The site on this ester cyclase poses a problem of mixed chemistry. Acidic side chains, amides and threonines lie among hydrophobic groups on a surface built from helices, strands and loops. An antibody must cover the nonpolar patches without stripping water from polar groups and leaving them unpartnered.

Ester cyclase target: MSDLWAVKRQLADALNEHNLEAVLEVFSPDAVLVSPFGVAEGHEQIGWMYEQVFRSFPDFQLIVWYEATACDAPMMVEWTATGTHLGPILLPDGREMEATNRPVTFRGTCASFVEDGKIKTHREYFDQLELYTQLGLGLAEVAS

Starting antibody Fv: VH: QVQLTESGPGLVAPSQSLSITCTVSGFKLSLSSIHWVRQPPGKGLEWLVVIFLAGQTVYNSALKSRLSISKDNSKSQVFLKMNSLQTDDTAMYYCARGGRLSYWGQGTTLTVSS VL: DIELTQSPATLSVTPGDSVSLSCRASQSINSPLHWYQQKSHESPRLLIKYANQLESGIPSRFSGSGSGTDFTLSINSVETEDFGMYFCQQMFSLPYTFGGGTKLEIK

All structures and binding effects here are computed estimates, which only experiments could confirm. Binder residues are marked VH or VL, and unmarked residues belong to the target. Numbering is sequential along each chain and follows no antibody scheme.

In the starting model, VH Phe52 rests against Pro58 and Asp59, VH Arg100 forms salt bridges with Asp13 and Glu17, and VL Tyr50 hydrogen-bonds to Gln61. Each variant is compared with the parent sequence, meaning the best design up to that point.

## Variant 1: VH position 99

Changing VH Gly99 to Ala, in CDR-H3, is predicted to diminish binding. The glycine grazes Asn16, Glu17 and His18, while the alanine brushes only Asn16. VH Arg100 also loses its salt bridge to Asp13, and VL Tyr50 its packing against Asn16. The methyl group seems to disturb its neighbours without earning a useful contact of its own, and the glycine stays.

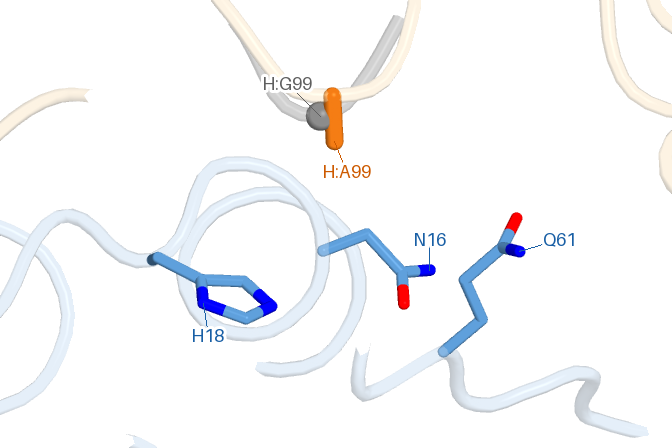
VH Gly99 to Ala near Asn16, His18 and Gln61, with the old side chain gray, the new one orange and target residues blue. Here and below, any dashes link polar atoms that lie close in one sampled model; the description keeps to bonds found in a majority of the models.

## Variant 2: VL position 96

VL Tyr96 to Lys, in CDR-L3, is predicted to diminish binding sharply. The tyrosine lightly touches Asp59, so a positive charge might look attractive, but the variant has no reliably modelled pose. This position often helps VL pack against VH, so losing the ring may unsettle the binding surface. The change is dropped.

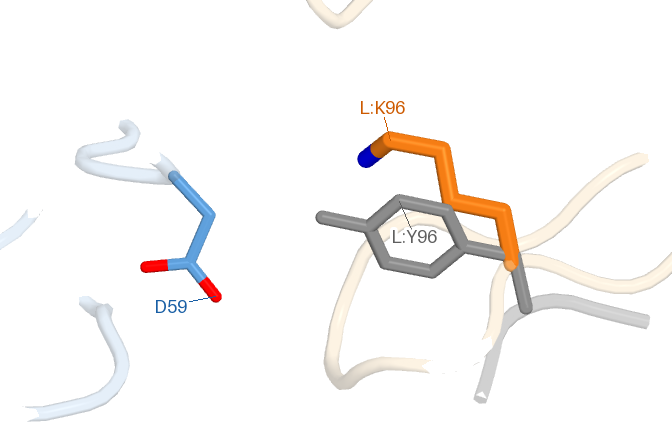
VL Tyr96 to Lys, shown with target Asp59.

## Variant 3: VH position 102

With VH Ser102 to Asp, predicted binding is greatly diminished. The serine sits in CDR-H3, just within reach of Glu17. Repulsion between carboxylates is a plausible cause, although the new complex is too uncertain to show it. The serine is retained.

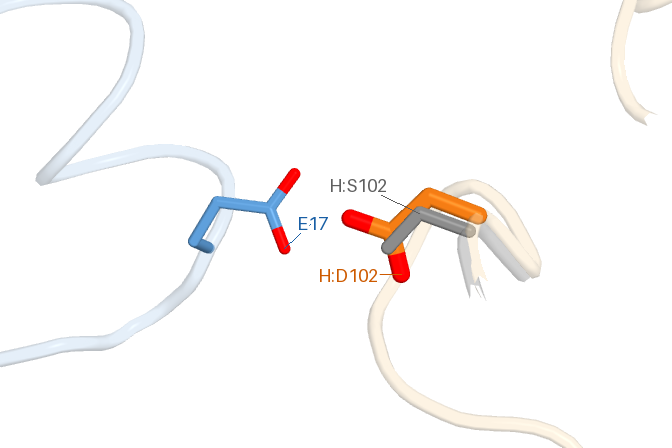
VH Ser102 to Asp, shown with target Glu17.

## Variant 4: VH position 100

The change of VH Arg100 to Val is predicted to boost binding. The arginine's salt bridges with Asp13 and Glu17 give way to a hydrogen bond between the backbones of the valine and Asn16. Exposed salt bridges often yield little, because the charges must shed water and a flexible side chain must hold still. A compact valine may avoid those costs and let CDR-H3 settle against the helix. This variant becomes the parent sequence.

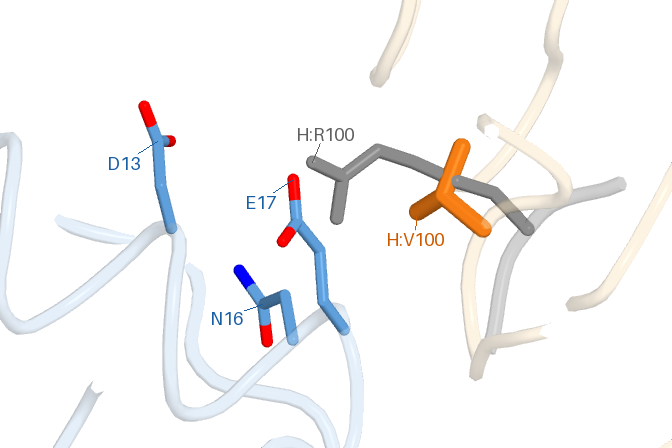
VH Arg100 to Val beside target Asp13, Asn16 and Glu17.

## Variant 5: VH position 98

VH Gly98 to Ile is predicted to diminish binding severely. The glycine makes glancing contact with Glu17 and His18, and the isoleucine variant cannot be placed with confidence. A branched side chain may not fit here, or CDR-H3 may need backbone angles that favor glycine. The parent sequence stands.

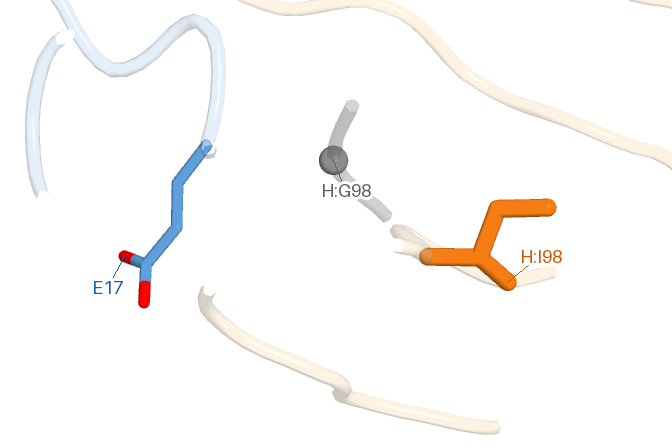
VH Gly98 to Ile near target Glu17, with the variant laid onto the parent's pose.

## Variant 6: VL position 50

Predicted binding diminishes steeply on changing VL Tyr50 to Leu. This CDR-L2 tyrosine lies against Asn16 and Ile63 and hydrogen-bonds to Gln61, serving both polar and nonpolar neighbours. Leucine offers only a hydrophobic side chain, and no dependable pose emerges. The tyrosine is kept.

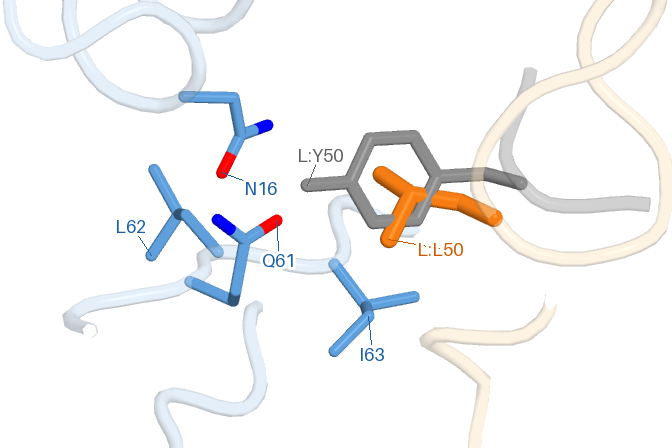
VL Tyr50 to Leu among target Asn16, Gln61, Leu62 and Ile63.

## Variant 7: VL position 50

VL Tyr50 to Ile is predicted to diminish binding by a wide margin, and it is also discarded. Moving the branch point does not recover a credible complex. Together, these variants suggest that hydrophobicity alone is insufficient beside Asn16, Gln61 and Ile63, though they do not separate the value of the flat ring from that of its hydroxyl.

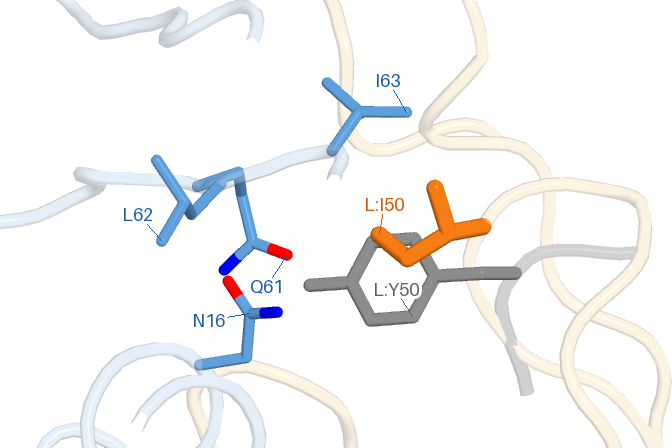
VL Tyr50 to Ile among target Asn16, Gln61, Leu62 and Ile63.

## Variant 8: VL position 32

Changing VL Pro32 to Asn, in CDR-L1, leaves predicted binding about the same. Proline packs against Gln61, whereas asparagine hydrogen-bonds to Gln61 and Thr82. VH Phe52 gains contact with Leu86 and VL Phe92 with Thr82, but VH Lys28 leaves Glu21, and VH Leu31 leaves both Leu20 and Glu21. Gains and losses appear to cancel, and the parent sequence keeps its proline.

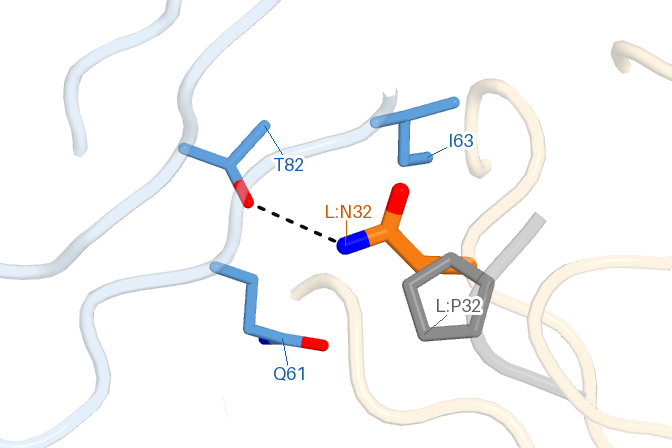
VL Pro32 to Asn with target Gln61, Ile63 and Thr82.

## Variant 9: VH positions 53 and 102

Together, VH Leu53 to Gly and VH Ser102 to Asp are predicted to diminish binding greatly. The first removes a CDR-H2 side chain that rests on Phe54, the second puts an acid near Glu17, and the resulting pose is unresolved. The aspartate has a similar effect alone, so the glycine's contribution cannot be judged. Neither change is kept.

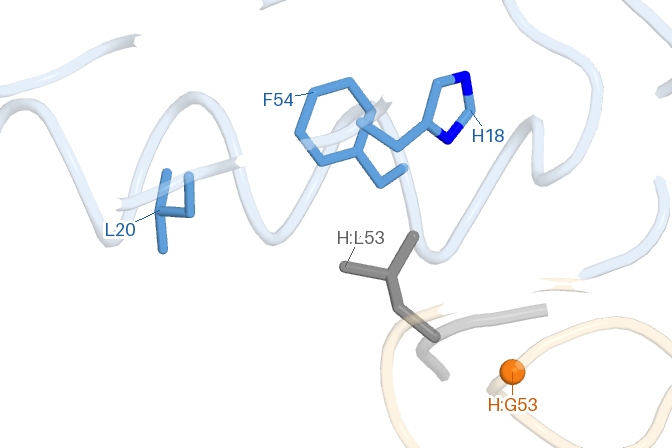
VH Leu53 to Gly near target His18, Leu20 and Phe54.

## Variant 10: VL positions 32 and 91

Pairing VL Pro32 to Phe with VL Met91 to Ser is predicted to boost binding. Where proline meets only Gln61, the phenyl ring spreads over Gln61, Leu62, Ile63, Thr80 and Thr82. Even the polar residues of these strands offer carbon surface that a ring can cover. In CDR-L3, the serine preserves the methionine's backbone hydrogen bond to Gln61 and adds a side-chain bond to the same residue.

The pose shifts as well. VH Phe52 and VH Val58 reach Leu86, and the VL Phe92 backbone bonds to Thr82, while VH Lys28 and VH Leu31 give up their contacts around Leu20 and Glu21. Neither change can take sole credit, and both enter the parent sequence.

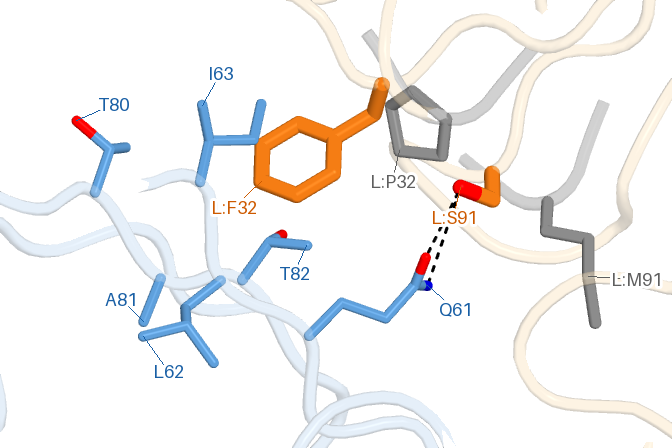
VL Pro32 to Phe and VL Met91 to Ser with target Gln61 through Ile63 and Thr80 through Thr82.

## Variant 11: VL position 30

A boost in binding is predicted for VL Asn30 to Ile. The asparagine has no consistent target partner, while the isoleucine skims Ile63, Thr80 and Thr105. It may extend the nonpolar face of CDR-L1, although such light contacts explain the gain only weakly. The isoleucine is carried forward.

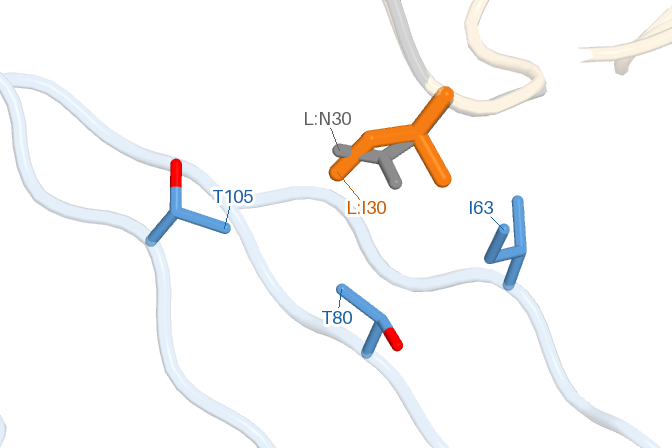
VL Asn30 to Ile near target Ile63, Thr80 and Thr105.

## Variant 12: VH position 56 and VL position 32

Combining VH Gln56 to Leu with VL Phe32 to Gln is predicted to diminish binding. The new leucine keeps contact with Leu86 and adds Pro58. The new glutamine hydrogen-bonds to Thr82 but lacks the ring's contact with Leu62.

Elsewhere, VH gains contacts at Asn16, His18 and Leu20, but VH Phe52 and VH Val58 release Leu86, and the VL Phe92 backbone bond to Thr82 disappears. The trade seems unfavorable, though it cannot be assigned to either change alone. Both are dropped.

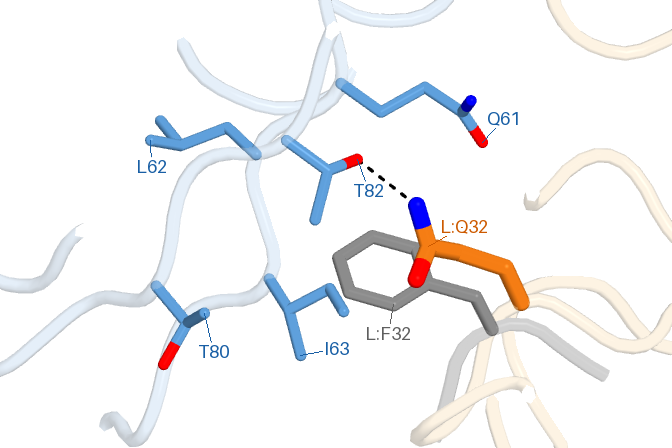
VL Phe32 to Gln with target Gln61, Leu62, Ile63, Thr80 and Thr82.

## Variant 13: VL position 32

VL Phe32 to Tyr is predicted to diminish binding. The tyrosine hydrogen-bonds to the backbones of Gln61, Thr80 and Thr82 and to the Thr82 side chain, but it no longer packs against Leu62. VL Phe92 exchanges its backbone bond to Thr82 for packing, and VH Val58 loses Leu86. New hydrogen bonds largely replace bonds to water, so they may not repay the disturbed fit. Phenylalanine stays.

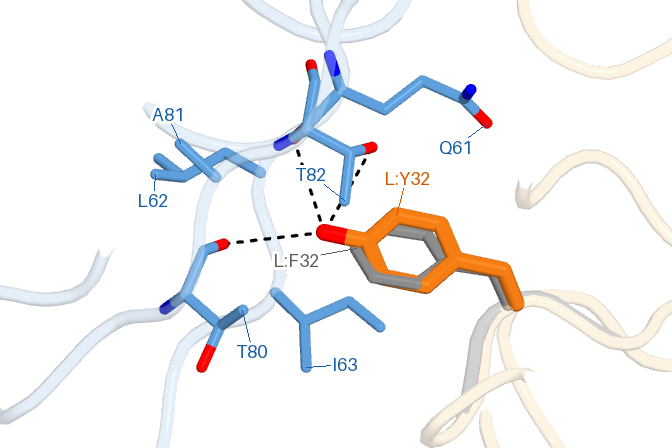
VL Phe32 to Tyr beside target Gln61 through Ile63 and Thr80 through Thr82.

## Variant 14: VL position 31

Changing VL Ser31 to Pro diminishes predicted binding. The serine only brushes Ile63, while proline presses against Ile63 and Trp65. However, VL Phe32 loses its own contact with Ile63, and VL Tyr50 its hydrogen bond to Gln61. Proline's constrained backbone may reshape CDR-L1 at its neighbours' expense, and the serine remains.

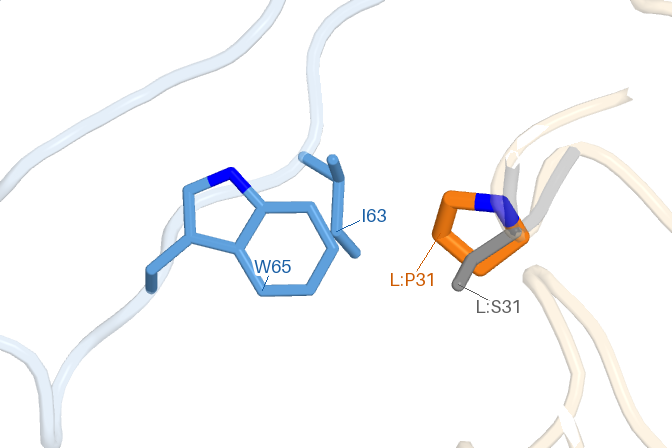
VL Ser31 to Pro with target Ile63 and Trp65.

## Variant 15: VH position 99

VH Gly99 to Ile is predicted to boost binding. In this parent the glycine scarcely reaches Asn16, whereas isoleucine packs against His18, Asp59 and Gln61. VL Ser31 also settles onto Ile63. The contrast with alanine in variant 1 suggests that a side chain here pays off when it is long enough to reach this surface, although the intervening changes and shifted pose may also matter. The isoleucine joins the parent sequence.

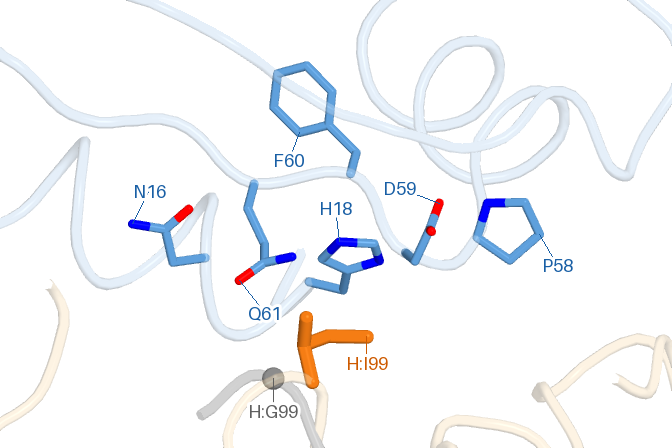
VH Gly99 to Ile among target Asn16, His18 and Pro58 through Gln61.

## Variant 16: VL positions 91 and 92

VL Ser91 to Glu and VL Phe92 to Tyr are jointly predicted to diminish binding drastically. In the parent, the serine hydrogen-bonds to Gln61 and the phenylalanine backbone to Thr82, but the variant yields no trustworthy pose. A longer, charged glutamate might crowd Gln61 or repel Asp59, though the tyrosine could also contribute. Neither is adopted.

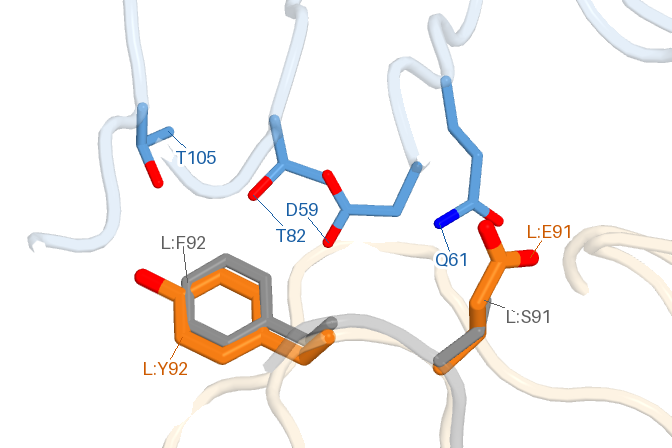
VL Ser91 to Glu and VL Phe92 to Tyr, laid onto the parent's pose, with target Asp59, Gln61, Thr82 and Thr105.

## Variant 17: VL position 32

With VL Phe32 to Ala, binding is predicted to diminish. Broad packing over Gln61, Leu62, Ile63 and Thr82 shrinks to faint contact with Gln61 and Ile63. VL Ile30 moves from Trp65, its partner in this parent, to Ile63 and Thr80, and VL Lys49 gains a salt bridge to Asp13. Meanwhile VH Ile99 loses His18 and VL Ser31 loses Ile63. The rearrangement apparently cannot replace the ring, which is retained.

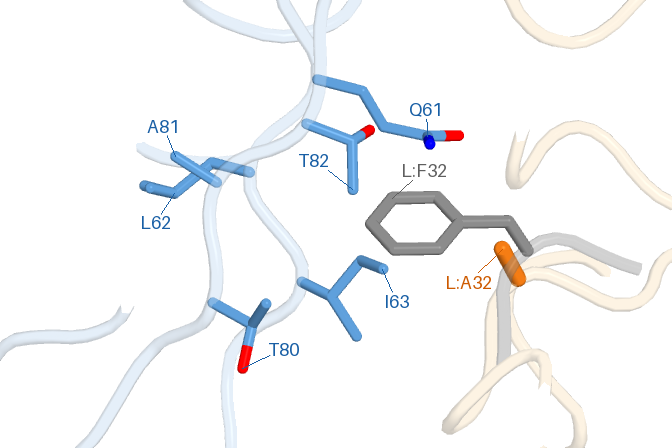
VL Phe32 to Ala beside target Gln61 through Ile63 and Thr80 through Thr82.

## What the predictions favor

The best design is variant 15, which is predicted to bind far better than the start. It carries VH Gly99 to Ile, VH Arg100 to Val, VL Asn30 to Ile, VL Pro32 to Phe and VL Met91 to Ser.

Final Fv: VH: QVQLTESGPGLVAPSQSLSITCTVSGFKLSLSSIHWVRQPPGKGLEWLVVIFLAGQTVYNSALKSRLSISKDNSKSQVFLKMNSLQTDDTAMYYCARGIVLSYWGQGTTLTVSS VL: DIELTQSPATLSVTPGDSVSLSCRASQSIISFLHWYQQKSHESPRLLIKYANQLESGIPSRFSGSGSGTDFTLSINSVETEDFGMYFCQQSFSLPYTFGGGTKLEIK

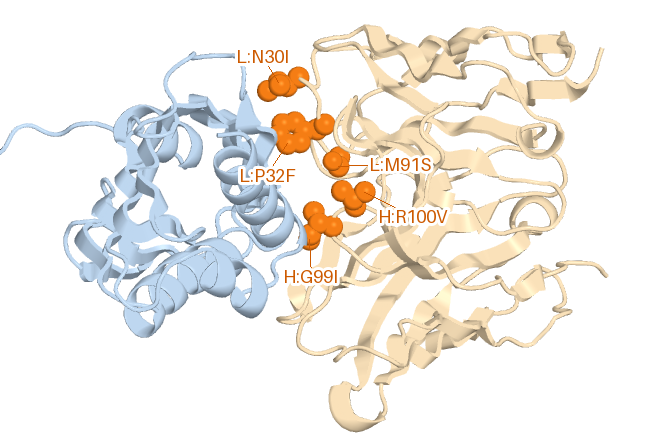
The whole final complex, with the target pale blue, the binder pale orange and side chains that differ from the start as orange spheres.

The modelled interface centres on Gln61 and the strand surface around it. The predictions favor phenylalanine at VL 32 to cover that surface, and tyrosine at VL 50 to combine packing with a hydrogen bond to Gln61. A small serine at VL 91 also bonds to Gln61, though its benefit is never isolated, and the VL Phe92 backbone holds Thr82.

Around this centre, they favor nonpolar side chains. Isoleucine at VH 99 reaches His18, Asp59 and Gln61, isoleucine at VL 30 meets Trp65, and VH Phe52 and VH Val58 join VH Gln56 around Leu86. Valine is preferred to arginine at VH 100, even though its backbone bond to Asn16 is absent from the final model.

The predictions disfavor bulk at VH 98, an acid at VH 102, lysine at VL 96, proline at VL 31 and aliphatic replacements for VL Tyr50. At VL 32, they favor keeping the plain phenyl ring over shrinking it or adding a hydroxyl for extra hydrogen bonds.